# Mutant notes on a helical minibinder against a RelE/ParE-family toxin

A glutamate on one of the target's helices, with greasy neighbours close by, is the landmark of this site: a binder must answer its negative charge without losing the oily contacts around it. The target is a type II toxin-antitoxin system toxin of the RelE/ParE family, from Xanthomonadaceae. No experimental measurements are used; structures and binding effects alike are computational predictions.

Target sequence: MTALEFHPEALAEFESAVRHYEQQQTGLGGRFATAVEAAITSVLDAPLTWPILERDVRRRLTRVFPYAILYSVESETILVLAIMHCHQKPGYWLSRAGA

Starting binder, 84 residues: QQEDEEEEEEEELVLLYILRFMRFLIKLYKKKLKSFKEWEKENGGDDEDDRKKYKRLQKRVWREMKEQKKLLKKLIREKKKKKQ

Structure prediction before any mutation:
């Protein structure tokens, strides 16, 4: 079992999404944050269970919200690369993985 | 004017949700660190690379979370002063 790390751009995407949903409806940003927390917990519980999207990057969908947790698993680290809206262009996050 | 107040309330809630998320990450990190230390006691562990990688990750995540926590506290405190 390994440590969790967030790419700074993934943290920025989380903040942007929370702000976006809260602007739509009071409290909706909090529900989004809860959904992300649950998805991250499921990734940590079983990191290799969720499907590989590209290269070594895996995808875990959030419940209800059209967002995905994109992450990679290395021997000691789960690196969250993106909190991605499902309608965004695929692959924009690949530079984060190849570092 | 009323739109300005709604924007400030939304920003406060957003900052509170981000703080909650940072606390969630800190809690997960502490749990993983505790489990890693217990695993090390039982197995002897790989002393060099695994421990160094884990400690670097710990320092980086901890620093980012402390900085976000300080910023959030400052913004909340400044907002309270404006209302008074």
């Amino acid at each position: 079992m390994t440590a969790l790390e967030f790419h700074p751009e993934a943290l920025a995407e989380f903040e942007s999404a929370v702000r976006h949903y809260e602007q739509q409806q009071t409290g909706l940003g909090g529900r989004f944050a809860t959904a992300v927390e649950a998805a991250i917990t499921s990734v940590l519980d079983a990191p290799l269970t969720w499907p590989i999207l590209e290269r070594d990057v895996r995808r875990r969908l959030t419940r209800v919200f059209p967002y995905a947790i994109l992450y990679s698993v290395e021997s000691e680290t789960i690196l969250v690369l993106a909190i991605m809206h499902c309608h965004q262009k695929p692959g924009y996050w690949l530079s984060r993985a190849g570092a | 004017q009323q739109e300005d107040e709604e924007e400030e309330e939304e920003e406060e809630l957003v900052l509170l949700y981000i703080l909650r998320f940072m606390r969630f990450l800190i809690k997960l990190y502490k749990k993983k660190l505790k489990s890693f230390k217990e695993w090390e006691k039982e197995n002897g562990g790989d002393d060099e690379d695994d421990r160094k990688k884990y400690k670097r990750l710990q320092k980086r995540v901890w620093r980012e979370m402390k900085e976000q926590k300080k910023l959030l506290k400052k913004l909340i405190r400044e907002k309270k002063k404006k209302k008074q």

The landmark is target Glu37. In the starting model, binder Arg20 forms a salt bridge with it and also hydrogen-bonds to target Thr34 and the backbone of Gly30. Beside it, binder Phe21 packs among target Phe6, Phe14, Val36, Glu37 and Ile40. Binder helix 1 supplies most of the interface, and Arg60 on helix 2 pairs with target Glu5. Below, "the template" means the best design so far; a mutant replaces it only by ranking better.

## 1. p.Val14Ile/p.Phe21Ile

Both substitutions are on binder helix 1. Val14 packs on target Val18, Arg19 and Glu22; Phe21 fills the greasy patch beside Glu37.

It is p.Val14Ile/p.Phe21Ile whose consequences for binding are reported here: predicted binding worsens, and the template stays. The model gives no dependable placement, so new contacts cannot be read. Isoleucine is greasy but lacks the aromatic ring of Phe21, which may matter; the pair does not show which change costs more.

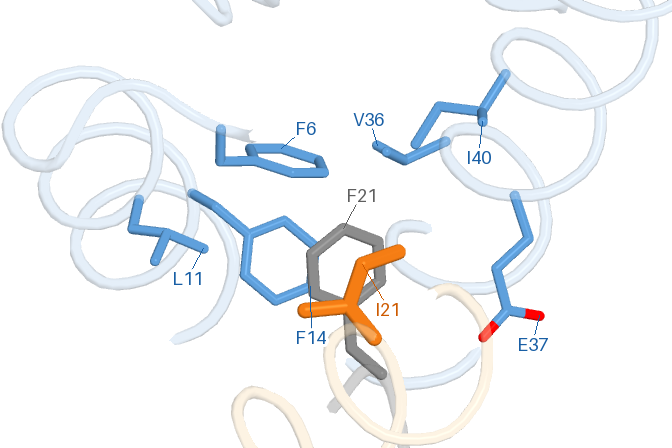
Close-up of p.Phe21Ile, old side chain gray and new one orange, with target Phe6, Phe14, Val36, Glu37 and Ile40 among the residues in blue. Only one of the repeated predictions is pictured each time, with dashes for its possible hydrogen bonds; the text follows the consensus of the predictions, so the two can differ.

## 2. p.Glu11Met/p.Phe21Asp/p.Phe24Leu

Glu11 only grazes target Arg19. Phe21 sits in its greasy patch, and Phe24, one turn along, packs on target Glu37 and Ile40.

Binder with p.Glu11Met/p.Phe21Asp/p.Phe24Leu — a far weaker predicted hit than the template, which is kept. The pose is too uncertain to yield contacts. A charged aspartate probably suits neither the oily patch nor nearby Glu37, though three changes arrive together.

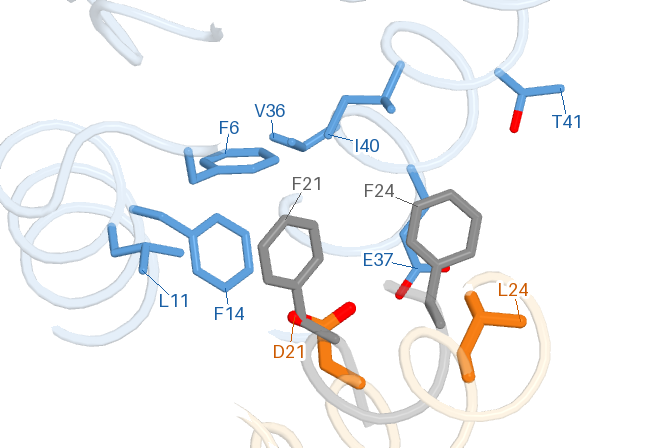
Close-up of p.Phe21Asp and p.Phe24Leu, laid onto the earlier design's pose, with target Phe6, Phe14, Glu37 and Ile40 among the residues drawn.

## 3. p.Val14Trp/p.Arg20His/p.Arg60Tyr

Val14 packs on target Val18, Arg19 and Glu22. Arg20 holds Glu37, Thr34 and the Gly30 backbone, while Arg60 packs on Glu5 and forms a salt bridge with it.

For the p.Val14Trp/p.Arg20His/p.Arg60Tyr variant, the predicted strength of binding shrinks, and the template stands. No trustworthy interface emerges. Weakening the positive charge opposite two target glutamates is a plausible cost, but the bulky tryptophan could contribute too.

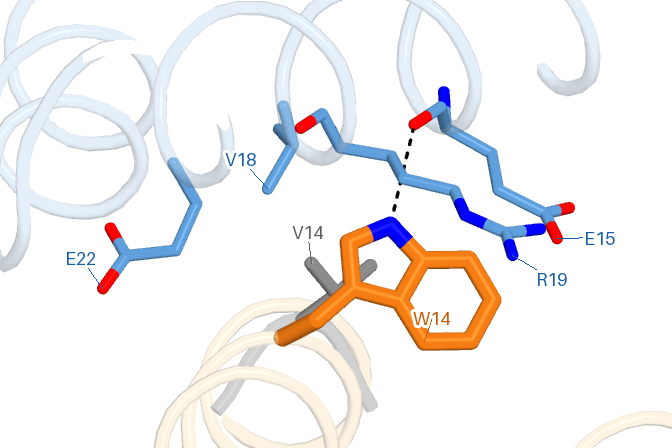
Close-up of p.Val14Trp, with target Glu15, Val18, Arg19 and Glu22.

## 4. p.Tyr17His

Tyr17, on helix 1, packs on target Val18, Gly29 and Gly30. This substitution is made alone.

It is p.Tyr17His whose consequences for binding are reported here: predicted binding holds, and the template is unchanged. His17 keeps all three contacts and adds hydrogen bonds to Glu22 and the Gly30 backbone. Elsewhere, binder Phe36 gains packing on target Met1 as Lys32 loses it. Histidine is also a polar aromatic, which may be why it is tolerated.

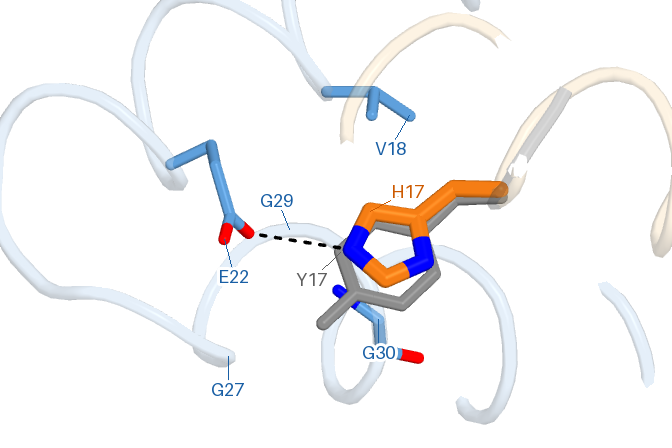
Close-up of p.Tyr17His, with target Val18, Glu22, Gly27, Gly29 and Gly30.

## 5. p.Leu13Gln/p.Val14Asp

Leu13 packs on target Glu22, and its neighbour Val14 packs on Val18, Arg19 and Glu22.

Binder with p.Leu13Gln/p.Val14Asp — a weaker predicted hit than the template, which remains. The contacts are unresolved. Two greasy side chains become polar at once, and Asp14 would bring negative charge towards Glu22; that may explain the drop, without dividing the blame.

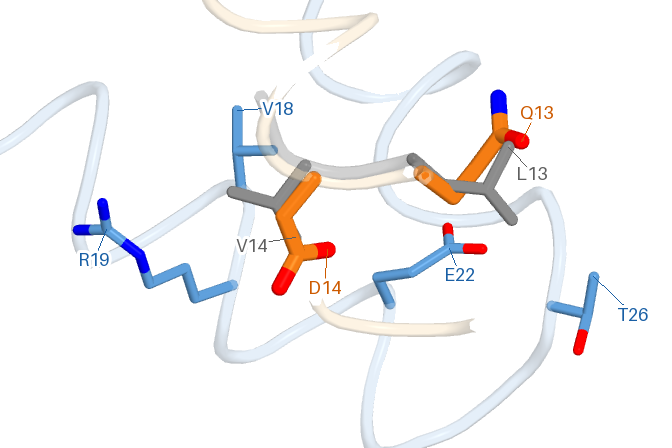
Close-up of p.Leu13Gln and p.Val14Asp, with target Val18, Arg19, Glu22 and Thr26.

## 6. p.Ser35Gln

Ser35 lies late in helix 1 and has no steady contact with the target.

For the p.Ser35Gln variant, the predicted strength of binding grows, so Gln35 enters the template. Gln35 makes no steady target contact either. The one recorded gain is distant: binder Glu10 now also packs on target Glu22. The contacts do not explain the improvement.

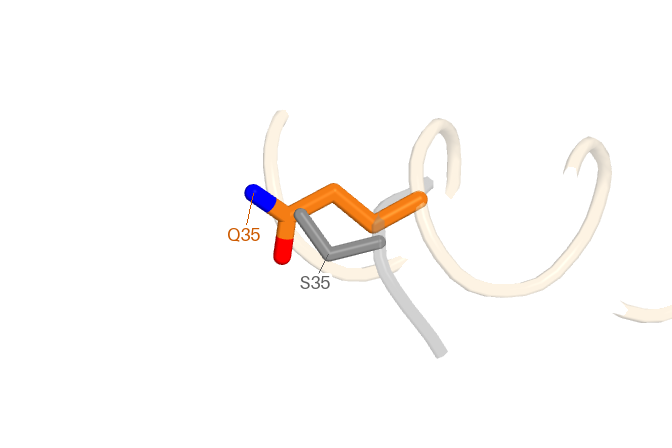
Close-up of p.Ser35Gln; no target residue is close enough to be drawn.

## 7. p.Trp39Asp/p.Asp50Arg/p.Lys53Ile

Trp39 has no steady contact. On helix 2, Asp50 sits near target Glu76, like charge facing like, while Lys53 forms a salt bridge with that same glutamate.

It is p.Trp39Asp/p.Asp50Arg/p.Lys53Ile whose consequences for binding are reported here: predicted binding holds, and the template is kept. Arg50 now packs on Glu76 and forms a salt bridge with it. Asp39 and Ile53 make only marginal contact with Met1 and Ala3. Binder Tyr29 gains a hydrogen bond to the Leu4 backbone, and Tyr54 packs on Thr2. The new salt bridge may offset the one lost with Lys53.

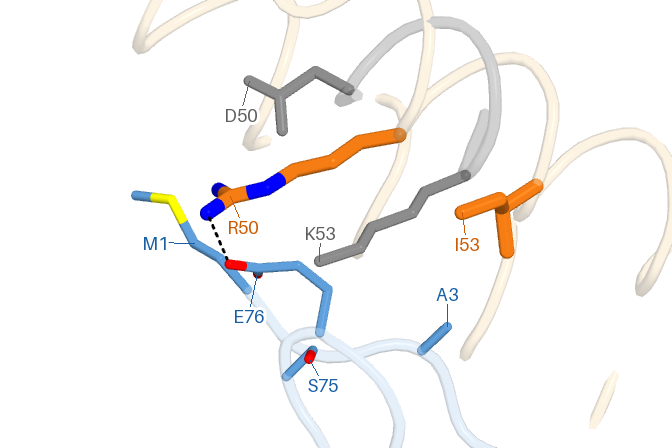
Close-up of p.Asp50Arg and p.Lys53Ile, with target Met1, Ala3, Ser75 and Glu76.

## 8. p.Val14Ile/p.Phe36Tyr/p.Glu78Thr

In the current template, Val14 packs on target Arg19 and Glu22, and Phe36 on Met1. Glu78, on helix 2, touches nothing steadily.

Binder with p.Val14Ile/p.Phe36Tyr/p.Glu78Thr — a predicted hit comparable to the template, which stays. Ile14 and Tyr36 keep the old contacts, and Thr78 still has none. Tyr29 gains a hydrogen bond to the Leu4 backbone; Glu10 loses one to the Gln23 backbone. Isoleucine, similar to valine in size and greasiness, seems acceptable at position 14 in this company.

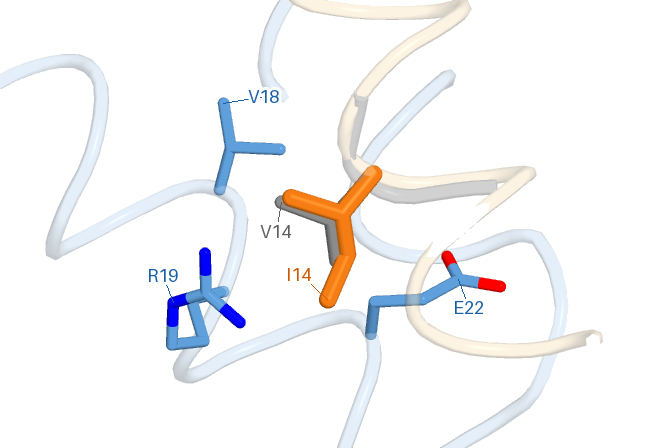
Close-up of p.Val14Ile, with target Val18, Arg19 and Glu22.

## 9. p.Tyr17Phe/p.Ile18Leu/p.Leu25Met

Tyr17 packs on target Val18, Gly29 and Gly30, Ile18 on Glu15, and Leu25 on Phe6.

For the p.Tyr17Phe/p.Ile18Leu/p.Leu25Met variant, the predicted strength of binding shrinks, and the template remains. No reliable contacts can be assigned. Phenylalanine removes the polar group of Tyr17, a possible loss given that polar histidine is tolerated there, but the other two changes are equally open to suspicion.

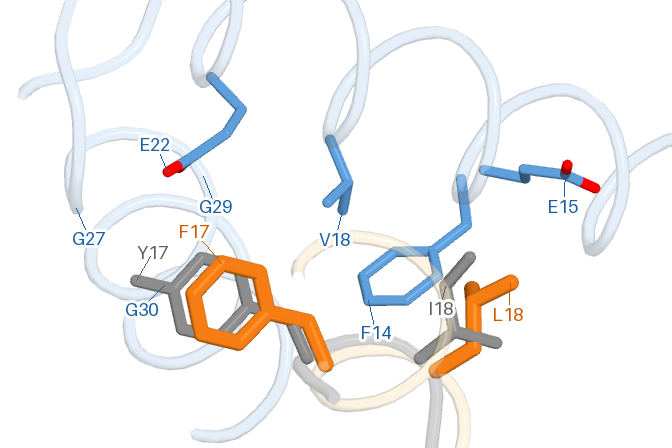
Close-up of p.Tyr17Phe and p.Ile18Leu, with target Phe14, Glu15, Val18, Glu22, Gly29 and Gly30 among the residues drawn.

## 10. p.Glu11Arg/p.Arg56Glu/p.Arg60Met

Glu11 forms a salt bridge with target Arg19. On helix 2, Arg56 forms one with Glu5, and Arg60 packs on that glutamate.

It is p.Glu11Arg/p.Arg56Glu/p.Arg60Met whose consequences for binding are reported here: predicted binding worsens, and the template stands. The modelled arrangement is not secure enough to list contacts. Charge is the likely problem, with Arg11 set against Arg19 and Glu56 against Glu5, though the shares cannot be separated.

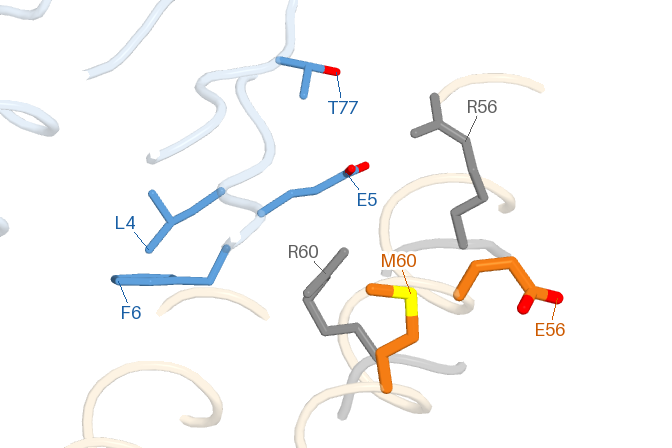
Close-up of p.Arg56Glu and p.Arg60Met, laid onto the earlier design's pose, with target Leu4, Glu5, Phe6 and Thr77.

## 11. p.Glu10Tyr/p.Ile18Tyr/p.Asp50Asn

Glu10 packs on target Glu22 and Gln23 and hydrogen-bonds to the Gln23 backbone. Ile18 packs on Glu15, and Asp50 lies near like-charged Glu76.

Binder with p.Glu10Tyr/p.Ile18Tyr/p.Asp50Asn — a weaker predicted hit than the template, which is retained. Tyr10 keeps the packing but not the hydrogen bond; Tyr18 adds Phe14 to Glu15; Asn50 only brushes Met1 and Glu76. Tyr29 gains a hydrogen bond to the Leu4 backbone. These contacts do not clearly account for the decline.

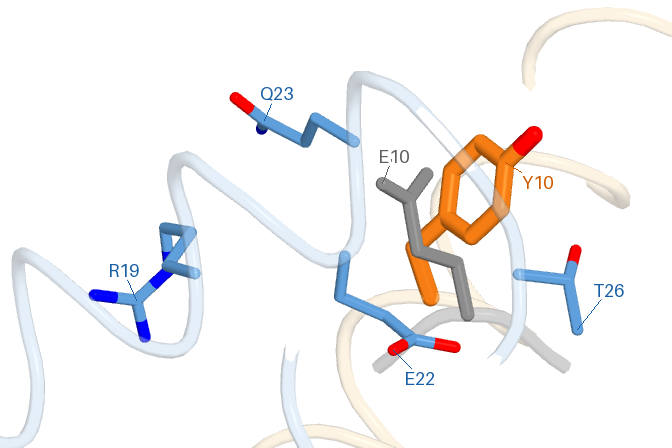
Close-up of p.Glu10Tyr, with target Arg19, Glu22, Gln23 and Thr26.

## 12. p.Glu10Thr

Glu10 is now changed alone, from the same packing on Glu22 and Gln23 and the same hydrogen bond to the Gln23 backbone.

For the p.Glu10Thr variant, the predicted strength of binding persists, and the template does not change. Thr10 keeps the packing without the hydrogen bond. Binder Glu11 gains packing on Arg19, Val14 on Val18, and Leu57 on Ala3. These additions may compensate for the lost bond.

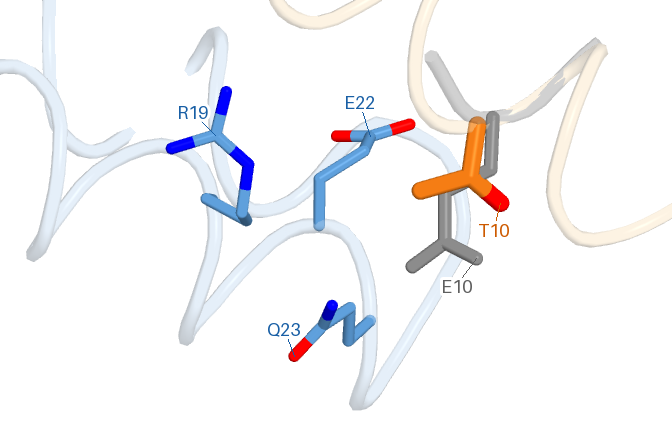
Close-up of p.Glu10Thr, with target Arg19, Glu22 and Gln23.

## 13. p.Asp50Arg

Asp50 faces target Glu76 with the same negative charge. This time it is substituted alone.

It is p.Asp50Arg whose consequences for binding are reported here: predicted binding holds, and the template is kept. Arg50 forms a salt bridge with Glu76. Opposite charge suits this spot, yet by itself it does not visibly raise the ranking.

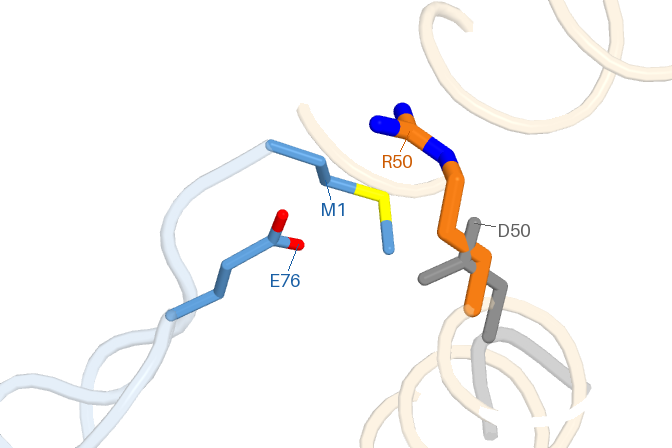
Close-up of p.Asp50Arg, with target Met1 and Glu76.

## 14. p.Val14Asn/p.Phe21Tyr

Val14 packs on target Arg19 and Glu22. Phe21 is still buried among Phe6, Phe14, Val36, Glu37 and Ile40.

Binder with p.Val14Asn/p.Phe21Tyr — a far weaker predicted hit than the template, which stays. The new contacts remain undefined. Both substitutions put polarity where the binder was greasy, a likely penalty, though either could carry most of it.

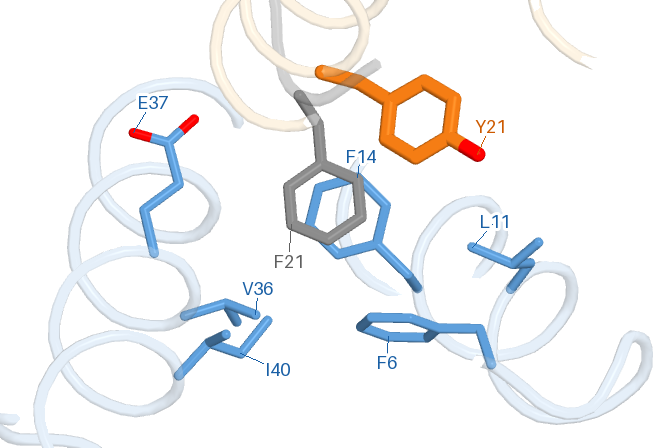
Close-up of p.Phe21Tyr, laid onto the earlier design's pose, with target Phe6, Leu11, Phe14, Val36, Glu37 and Ile40.

## 15. p.Leu28Ile/p.Lys32Thr/p.Asp50Arg

Leu28 packs on target Leu44 and Lys32 on Thr2, both from helix 1. Asp50 again lies near Glu76.

For the p.Leu28Ile/p.Lys32Thr/p.Asp50Arg variant, the predicted strength of binding grows, and all three substitutions enter the template. Ile28 packs on Leu4 as well as Leu44, Thr32 packs on Ala3, and Arg50 forms its salt bridge with Glu76. Since Arg50 alone left binding level, the gain probably depends on one or both of the others.

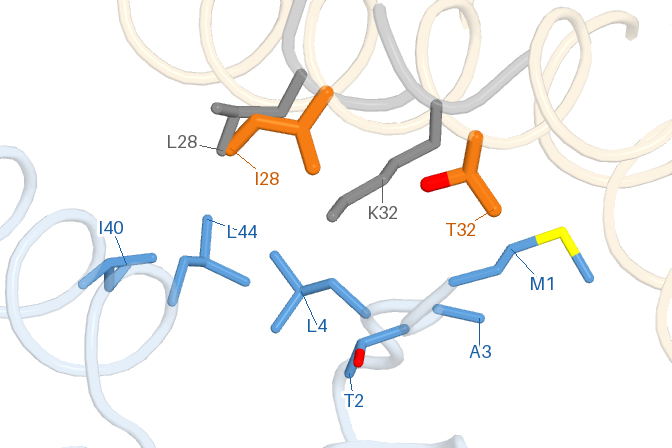
Close-up of p.Leu28Ile and p.Lys32Thr, with target Met1, Thr2, Ala3, Leu4, Ile40 and Leu44.

## 16. p.Glu10Arg/p.Tyr29Asn

Glu10 packs on target Glu22 and Gln23 and hydrogen-bonds to the Gln23 backbone. Tyr29 packs on Leu4.

It is p.Glu10Arg/p.Tyr29Asn whose consequences for binding are reported here: predicted binding improves, and both substitutions are carried forward. Arg10 touches Glu22 and Gln23 only lightly. Asn29 keeps Leu4 and adds a hydrogen bond to its backbone, while Thr32 now packs on Met1 and Thr2 and hydrogen-bonds to the Thr2 backbone. The new polar contacts may help, but the pair leaves the credit shared.

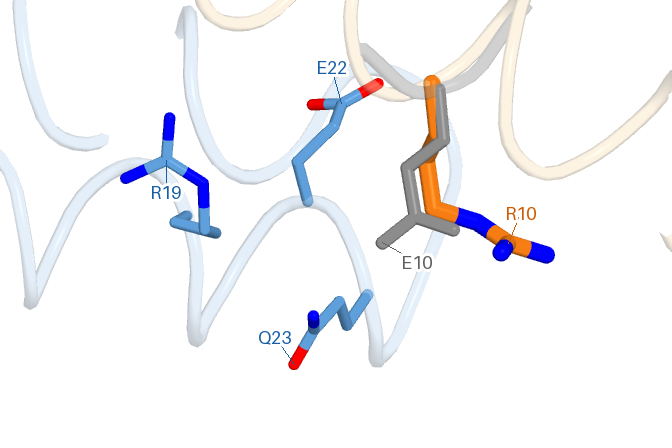
Close-up of p.Glu10Arg, with target Arg19, Glu22 and Gln23.

## The final template

This last mutant is the overall best, predicted to be far better than the start. It carries Arg10, Ile28, Asn29, Thr32, Gln35 and Arg50.

Final binder: QQEDEEEEEREELVLLYILRFMRFLIKINKKTLKQFKEWEKENGGDDEDRRKKYKRLQKRVWREMKEQKKLLKKLIREKKKKKQ

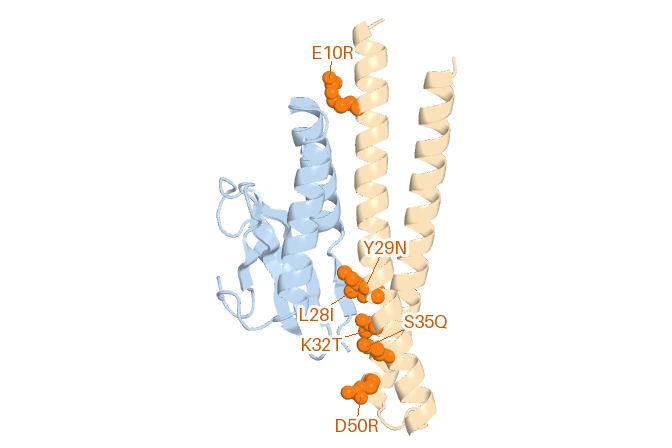
The whole final complex, target pale blue and binder pale orange, with side chains that differ from the start as orange spheres.

## What this target wants from a binder

The predictions favor a greasy, aromatic centre. Phe21 packs among Phe6, Leu11, Phe14, Val36, Glu37 and Ile40, and isoleucine, aspartate and tyrosine there all appear in losing mutants, though never alone. At position 14, a modest greasy side chain looks safest: isoleucine holds in one combination, while tryptophan, aspartate and asparagine occur only in losing ones. Position 17 accepts tyrosine or histidine.

Around that centre, charge should be complementary. Arg20 answers Glu37, Arg56 and Arg60 answer Glu5, Arg50 answers Glu76, and Glu11 answers Arg19. Reversing or removing these charges is best avoided, although most such tests were mixed with other changes; at position 50, arginine alone is merely neutral.

Along the target's first strand, Ile28 offers greasy packing, while Asn29 and Thr32 offer small polar side chains that reach the backbone. These belong to winning combinations, so their separate worth is unsettled. Position 10 is forgiving, and the benefit of Gln35 remains unexplained.